The target was a RelE/ParE family toxin from a type II toxin-antitoxin system of Lachnospiraceae. Its binding site was a mostly helical surface bordered by a strand, with a hydrophobic centre and charged residues around the rim. All structures and binding outcomes described here were computational predictions, and none was measured experimentally.

Target sequence: MLNVDFYHKSNGECSVREYLDSLTPKLRTKMLRSIMLLEEFGTGLRMPYSGAIGDGIFELRSIVGNDITRVLYFFVEGNTAILTNGFTKKTQKTPAGKIKKANLYRTDYYMKNNSKE

Starting sequence of the 80-residue minibinder: DEEEEEEEEEDDDDDDDFDIRFLRKLIIMIKKKIKRVRRFSKSGSPDTRSYLSYLEIMLQLIIRLLRYKLRRRRRRRRRQ

Folding the sequences together gives this model.
């Protein structure tokens, strides 16, 4: 079983919560299901629900009709995945900007947690 | 002054009953996790507070979604 957590900006804002709030009820239900599957099955969660996109960034997927919802995440110590940001698109291509944002959030996460130690 | 949601009902014949059961099970599971984490955590470390915040956010989202699904199911049953 994997622990799941949201990345929070220094001001307390949570990109994934805002994303989930922006979804229609149908899309939100499907993405919430995917998040809970990630927590339940962890490394046992297989394609197409989850996949690596490089540099330690992974994506969690859910598809409703032509809408592809995705949430990016990375792993940290303690069997934990940190959800960084989400987006909806109609193509399978993951925008480079979203990946760059996930990497920026990961770097910020480590800076805040390492300085605590 | 902008209210342009709530009038579009997306899909009406999906699996509301399945979703309602799923969401109810999630609420039970998340409440159990919250209780365990609070009992298990004695320091209030930043990691524990972050995970509790995640759980509470998920709980709120799921309860709100469950409420929507129940209301929609109730309307559907009245029209039959």
């Amino acid at each position: 079983m994997l622990n799941v957590d949201f990345y929070h900006k220094s001001n307390g804002e949570c990109s994934v919560r805002e994303y989930l709030d922006s979804l229609t009820p149908k899309l939100r239900t499907k993405m919430l299901r995917s998040i809970m599957l990630l927590e339940e099955f962890g490394t046992g969660l297989r394609m197409p629900y989850s996949g690596a996109i490089g540099d330690g960034i992974f994506e969690l997927r859910s598809i409703v009709g032509n809408d592809i919802t995705r949430v990016l995440y990375f792993f940290v110590e303690g069997n934990t995945a940190i959800l960084t940001n989400g987006f909806t698109k109609k193509t399978q291509k993951t925008p480079a900007g979203k990946i760059k944002k996930a990497n920026l959030y990961r770097t910020d996460y480590y800076m805040k947690n390492n300085s605590k130690e | 002054d902008e209210e342009e949601e709530e009038e579009e009902e997306e899909d009406d014949d999906d699996d509301d009953d399945f979703d309602i059961r799923f969401l109810r099970k999630l609420i039970i599971m998340i409440k159990k996790k919250i209780k365990r984490v609070r009992r298990f955590s004695k320091s209030g470390s930043p990691d524990t507070r972050s995970y509790l915040s995640y759980l509470e956010i998920m709980l709120q989202l799921i309860i709100r979604l469950l409420r929507y699904k129940l209301r929609r199911r109730r309307r559907r049953r009245r029209r039959q």

The binder presented two helices. From the first, Phe22 and Leu26 rested against target Arg33 and Met36, respectively, and Lys33 paired with target Glu39. The second laid Tyr54, Ile57 and Met58 around target Phe6 and continued toward target Pro25. Each trial modified the best design so far, called the baseline, and was compared with it.

## Trial 1: Ile30Leu

Ile30Leu, in the first helix, ranked worse than the starting design. Binder Ile30 had no persistent target contact, yet the variant could not be placed confidently on the toxin. The contacts did not explain this sensitivity to side-chain branching.

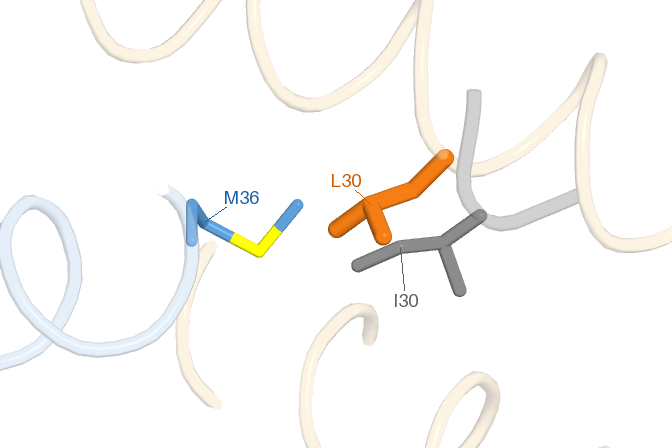
Ile30Leu near target Met36, with the old side chain in gray, the new one in orange and the target in blue. The close-ups each come from a single predicted structure, whose polar contacts are dashed; the text follows the consensus of the predictions, so the two can differ.

## Trial 2: Glu10Pro, Ile20Met, Lys33Arg, Ser50Arg

Together, Glu10Pro, Ile20Met, Lys33Arg and Ser50Arg had a negative predicted effect. In the binder, loop residue Glu10 had grazed target Lys26, and first-helix Ile20 had no regular partner. Lys33 had formed the salt bridge to target Glu39, and second-helix Ser50 a hydrogen bond to target Asp5. No reliable arrangement emerged for the variant, and the loss could not be assigned to one replacement.

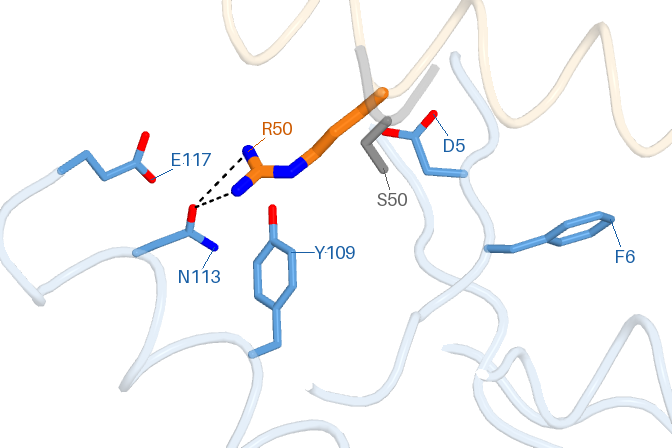
Ser50Arg with target Asp5, Phe6, Tyr109, Asn113 and Glu117.

## Trial 3: Lys33Leu

Lys33Leu gave a far poorer predicted binder. Leucine could not reproduce the first helix's salt bridge to target Glu39, and the binding mode became uncertain. This suggested that a positive charge opposite that glutamate helped to anchor the helix.

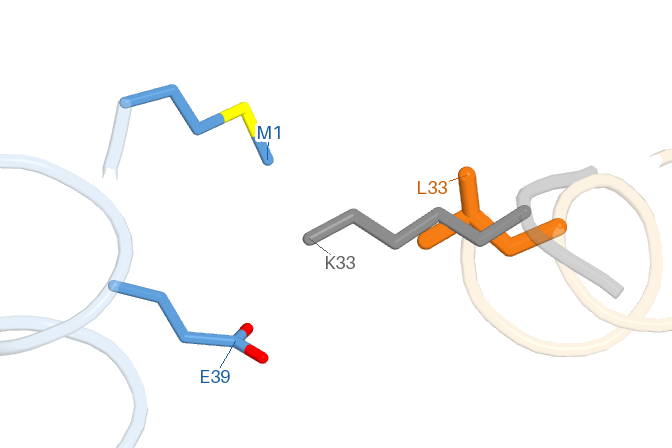
Lys33Leu with target Met1 and Glu39.

## Trial 4: Ile62His

The second-helix replacement Ile62His underperformed in silico. Isoleucine had only brushed target Leu32, and no dependable complex was obtained with histidine. A bulky polar ring may have been difficult to accommodate beside this hydrophobic surface. The starting design remained the baseline.

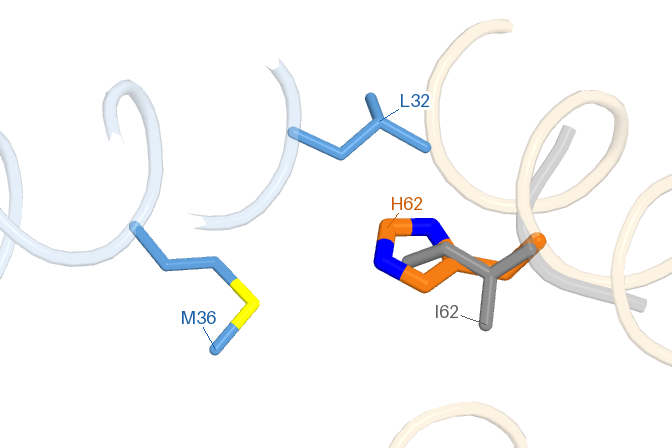
Ile62His beside target Leu32 and Met36.

## Trial 5: Leu65Asn

Leu65Asn, further along the second helix, was predicted to stabilize the complex and was carried forward. Leucine had lain against target Pro25 and Thr29. Asparagine packed against target Pro25 and Arg28 while hydrogen bonding to Arg28, Thr29 and the backbone of Pro25. This edge of the site offered polar groups that leucine could not satisfy, which probably explained the advantage of an amide.

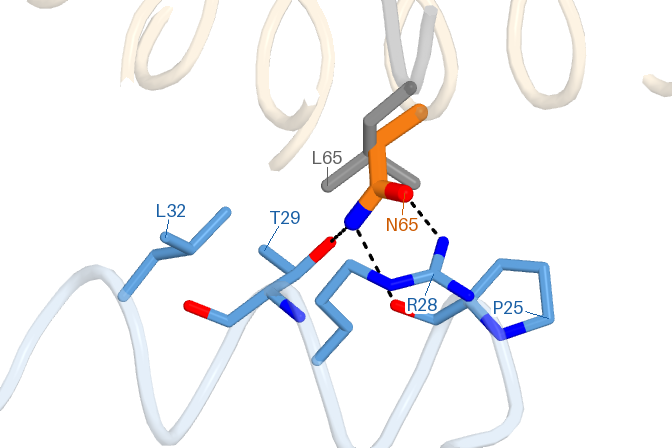
Leu65Asn among target Pro25, Arg28, Thr29 and Leu32.

## Trial 6: Glu3Asn, Lys33Arg, Leu61Ala, Ile62Ala

The combination of Glu3Asn, Lys33Arg, Leu61Ala and Ile62Ala ranked far better and became the baseline. Binder loop position 3 had no lasting contact in either form, and binder Arg33 preserved the salt bridge to target Glu39. In the second helix, Leu61 had leaned on target Leu20 and Arg28, whereas Ala61 met target Leu32. Ala62 only skimmed that leucine, against which Ile62 had packed in the preceding baseline.

The binder also shifted on the toxin. Its Phe18 gained packing and its Asp19 a salt bridge, both with target Arg33, and its Phe22 reached target Leu32. Binder Ile30 lost a contact it had acquired with target Met36. The smaller side chains may have let the helices settle differently, although no single replacement was isolated as the cause.

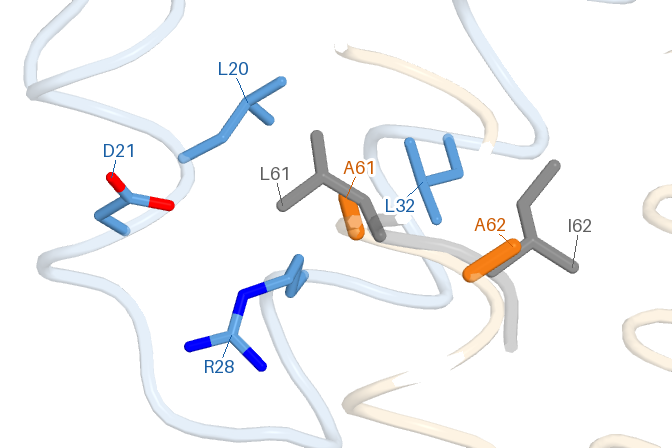
Leu61Ala and Ile62Ala with target Leu20, Asp21, Arg28 and Leu32.

## Trial 7: Leu26Met

Leu26Met left the ranking essentially unchanged and was not retained. Both side chains reached from the first helix to target Leu32 and Met36, suggesting that either hydrophobic shape could cover this patch. A salt bridge between binder Asp15 and target Lys26 disappeared without evident cost.

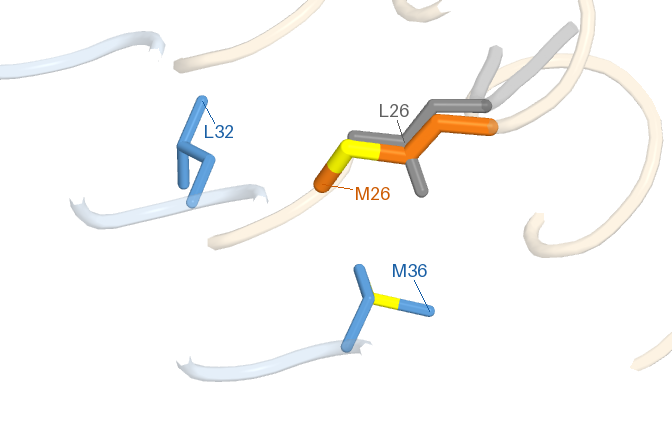
Leu26Met with target Leu32 and Met36.

## Trial 8: Asn65Ser

Asn65Ser outperformed the baseline in silico and was adopted. Serine kept the hydrogen bond to target Arg28 but gave up the contacts with target Pro25 and Thr29, while binder Ala61 gained packing against Arg28. A smaller polar residue may have allowed a closer fit at this part of the second helix, outweighing the wider hydrogen-bond network of asparagine.

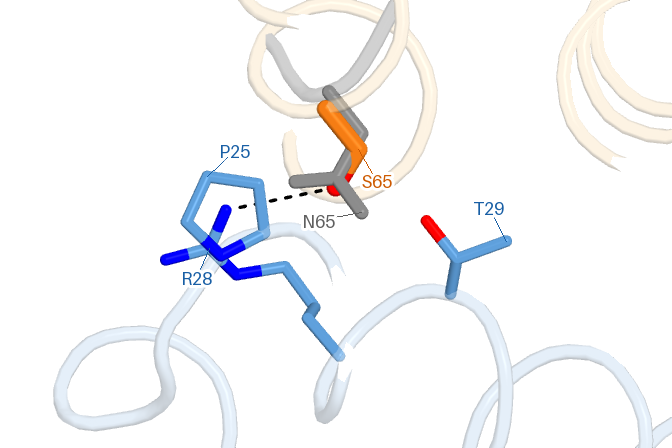
Asn65Ser with target Pro25, Arg28 and Thr29.

## Trial 9: Ser50Arg

On its own, Ser50Arg had a neutral predicted effect, so serine stayed. The hydrogen bond from the second helix to target Asp5 gave way to glancing contacts with target Asp5 and Asn113. Placing a positive charge near the aspartate did not produce a salt bridge.

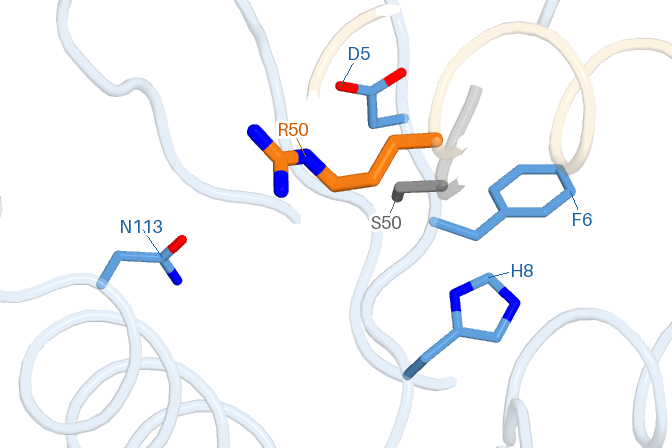
Ser50Arg with target Asp5, Phe6, His8 and Asn113.

## Trial 10: Glu10Pro

Glu10Pro ranked about level with the baseline and was set aside. Neither residue engaged the target consistently. Proline restricts the backbone, but this acidic binder loop apparently tolerated the constraint.

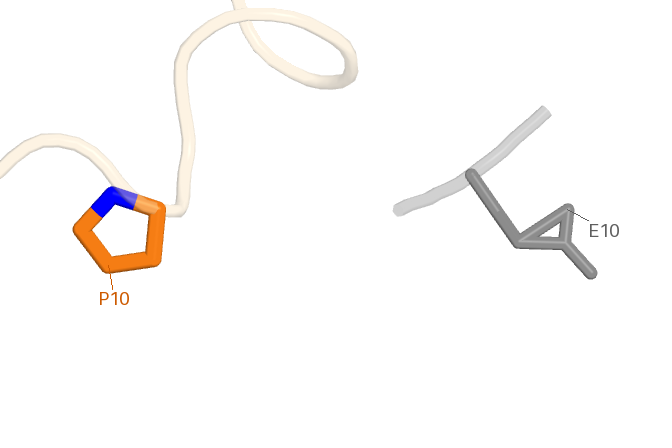
Glu10Pro, with the old binder superimposed on the new pose and no target residue near enough to draw.

## Trial 11: Gln60Asp

Gln60Asp made neither a better nor a poorer predicted binder and was not kept. The second-helix glutamine had no stable partner, whereas aspartate came near the similarly charged target Asp21. Any repulsion seemed too weak to matter, perhaps because solvent screened it.

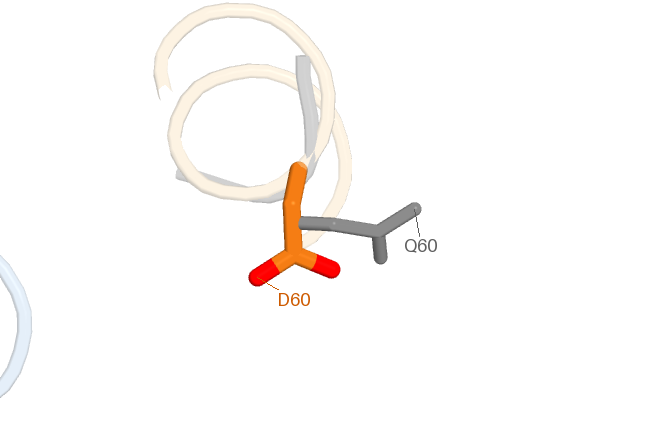
Gln60Asp, shown without target residues.

## Trial 12: Arg78Ala

The predicted effect of Arg78Ala was negligible, and the baseline stood. This position lay near the end of the second helix, where neither side chain held a target contact. The long, charged arginine therefore appeared dispensable to the interface.

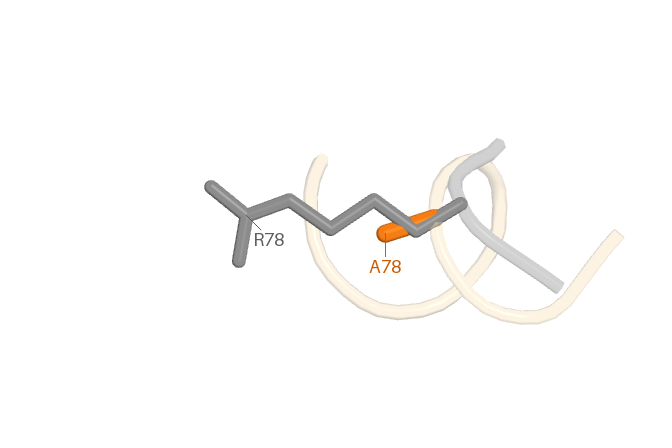
Arg78Ala, with no target residue within drawing distance.

## Trial 13: Phe18Glu

Phe18Glu performed much like the baseline in silico and was not adopted. The first-helix ring had rested on target Arg33, and the glutamate variant made a backbone hydrogen bond to that residue instead. Binder Met29 also lost its packing against target Met36. Either the new bond compensated, or the lost contacts had contributed little.

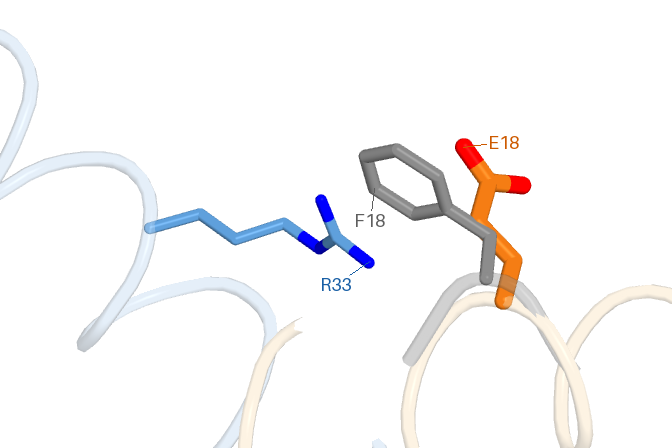
Phe18Glu beside target Arg33.

## Trial 14: Ser50Gln

Ser50Gln brought no appreciable change in rank, and serine was again retained. The longer glutamine made only marginal contact with target Asp5 in place of a hydrogen bond. Together with the arginine result in trial 9, this suggested that the bond was not essential to this baseline.

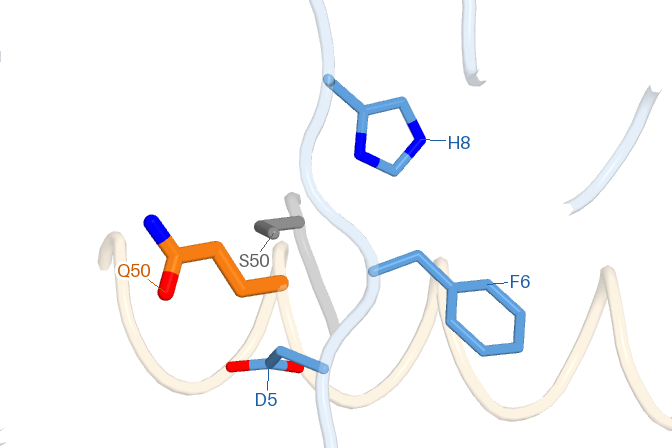
Ser50Gln with target Asp5, Phe6 and His8.

## Trial 15: Phe18Tyr, Tyr51Gln, Tyr54Phe, Arg64Lys

Phe18Tyr, Tyr51Gln, Tyr54Phe and Arg64Lys were jointly neutral in the prediction and were not carried forward. Binder Tyr18 only grazed target Lys30 and Arg33, and Gln51 lost the tyrosine's faint contact with target Val4 and Asp5. Binder Lys64 lacked the arginine's salt bridge to target Asp21 and lay against target Arg28 despite their like charges.

Binder Phe54 preserved the packing on target Val4 and Phe6, exchanging Asp5 for Ile35. Keeping an aromatic ring over this hydrophobic patch may have helped the second helix absorb the other changes.

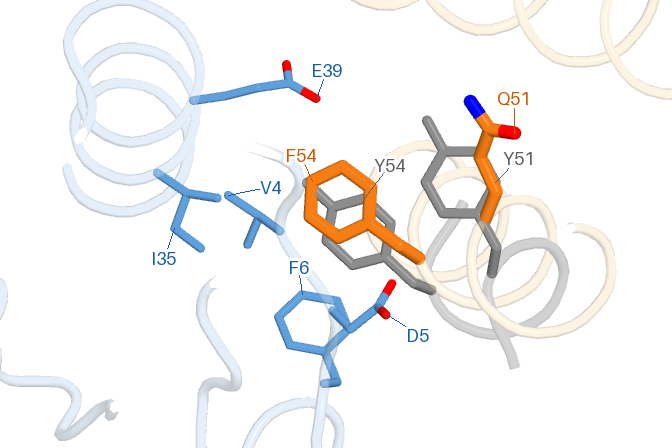
Tyr54Phe and Tyr51Gln with target Val4, Asp5, Phe6, Ile35 and Glu39.

## Trial 16: Phe22Arg, Tyr54Leu, Ala62Val, Arg64Gly

Combining Phe22Arg, Tyr54Leu, Ala62Val and Arg64Gly was predicted to destabilize the complex severely, and the set was discarded. Binder Phe22 had covered target Thr29, Leu32 and Arg33, while Tyr54 had covered target Val4, Asp5 and Phe6. Binder Ala62 had lightly touched target Leu32, and Arg64 had paired with target Asp21.

The variant had no well-defined placement. Losing an aromatic ring from each helix was a plausible cause, but added bulk at position 62 or a helix-weakening glycine could also have contributed.

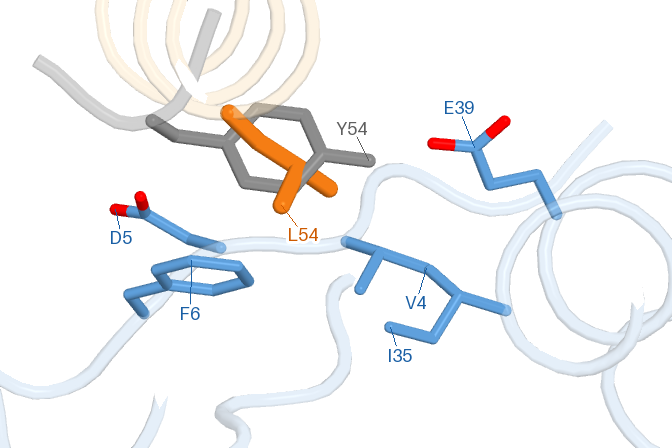
Tyr54Leu with target Val4, Asp5, Phe6, Ile35 and Glu39.

## Trial 17: Asp15Ala, Phe18Arg, Ile28Arg, Met29Leu

The first-helix replacements Asp15Ala, Phe18Arg, Ile28Arg and Met29Leu ranked on a par with the baseline, which was kept. Binder Ala15 lost the salt bridges to target Lys26 and Lys30. Packing dwindled to slight contact between binder position 18 and target Arg33, and between binder position 29 and target Met36. Binder position 28 remained without a steady partner. The affected interactions thus appeared secondary, at least in this combination.

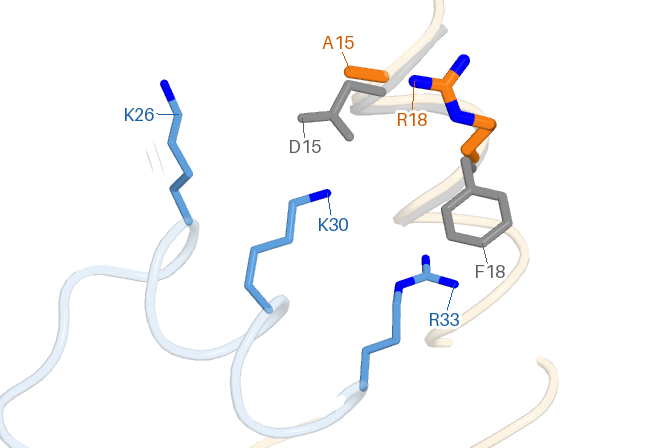
Asp15Ala and Phe18Arg with target Lys26, Lys30 and Arg33.

## Trial 18: Ser41Gly

Ser41Gly was predicted neither to stabilize nor to destabilize the complex and was not retained. The position sat in the loop joining the binder's helices, with no sustained target contact before or after. Any added flexibility there seemed inconsequential.

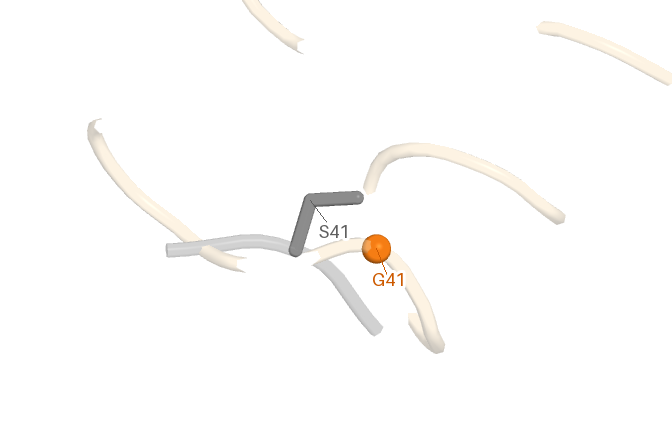
Ser41Gly, with no target residue close enough to show.

## Trial 19: Phe22Asp, Arg33Tyr, Ile57Leu, Ala61Glu

With Phe22Asp, Arg33Tyr, Ile57Leu and Ala61Glu, the design ranked far worse and was rejected. The first helix lost both its ring against target Leu32 and its positive charge opposite target Glu39. In the second, Ile57 had contacted target Phe6, Cys14 and Arg17, and Ala61 had fitted against target Arg28 and Leu32.

The new complex was too uncertain for contacts to be assigned. Carboxylates beside a hydrophobic leucine and the missing salt bridge were likely liabilities, but their effects could not be separated.

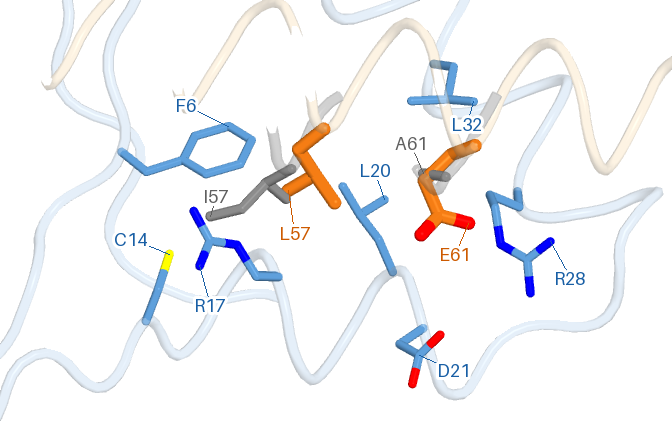
Ile57Leu and Ala61Glu with target Phe6, Cys14, Arg17, Leu20, Asp21, Arg28 and Leu32.

## The resulting design

The best design was that of trial 8, which carried Glu3Asn, Lys33Arg, Leu61Ala, Ile62Ala and Leu65Ser relative to the start. It ranked far better than the starting design, and its interface was predicted with confidence.

Final sequence: DENEEEEEEEDDDDDDDFDIRFLRKLIIMIKKRIKRVRRFSKSGSPDTRSYLSYLEIMLQAAIRSLRYKLRRRRRRRRRQ

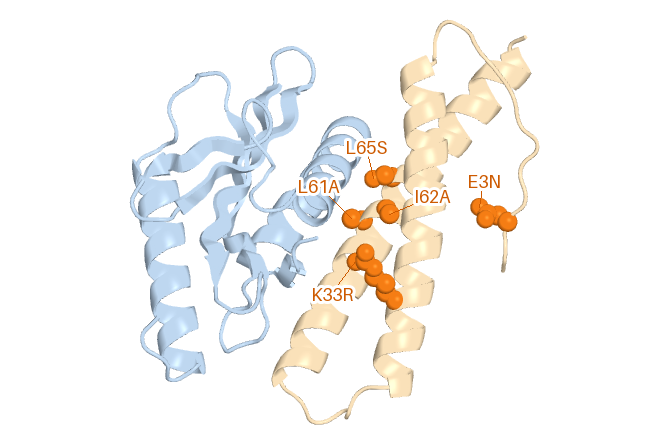
The whole final complex, with the target in pale blue, the binder in pale orange and side chains differing from the start as orange spheres.

The predictions favored a hydrophobic binder face over target Phe6, Leu32, Ile35 and Met36, supplied by aromatic residues at binder positions 22 and 54 and nonpolar chains at 26, 57 and 58. Methionine was tolerated at 26 and phenylalanine at 54. The case for the rings rested on their contacts and on combined replacements, and that for Met58 on contacts alone. Around this core, the preferred binder had a positive side chain at 33 facing target Glu39, and a small polar one at 65 bonding to target Arg28, with serine ahead of asparagine and asparagine ahead of leucine. Alanines at 61 and 62 were favored as part of a group of changes.

Binder positions 18 and 50 accepted varied chemistry despite touching the target. The predictions argued against removing the charge at 33, and against histidine at 62 or leucine at 30 in the starting design. Less directly, they disfavored charged residues at 22 or 61, where the preferred binder met target Leu32 with nonpolar side chains.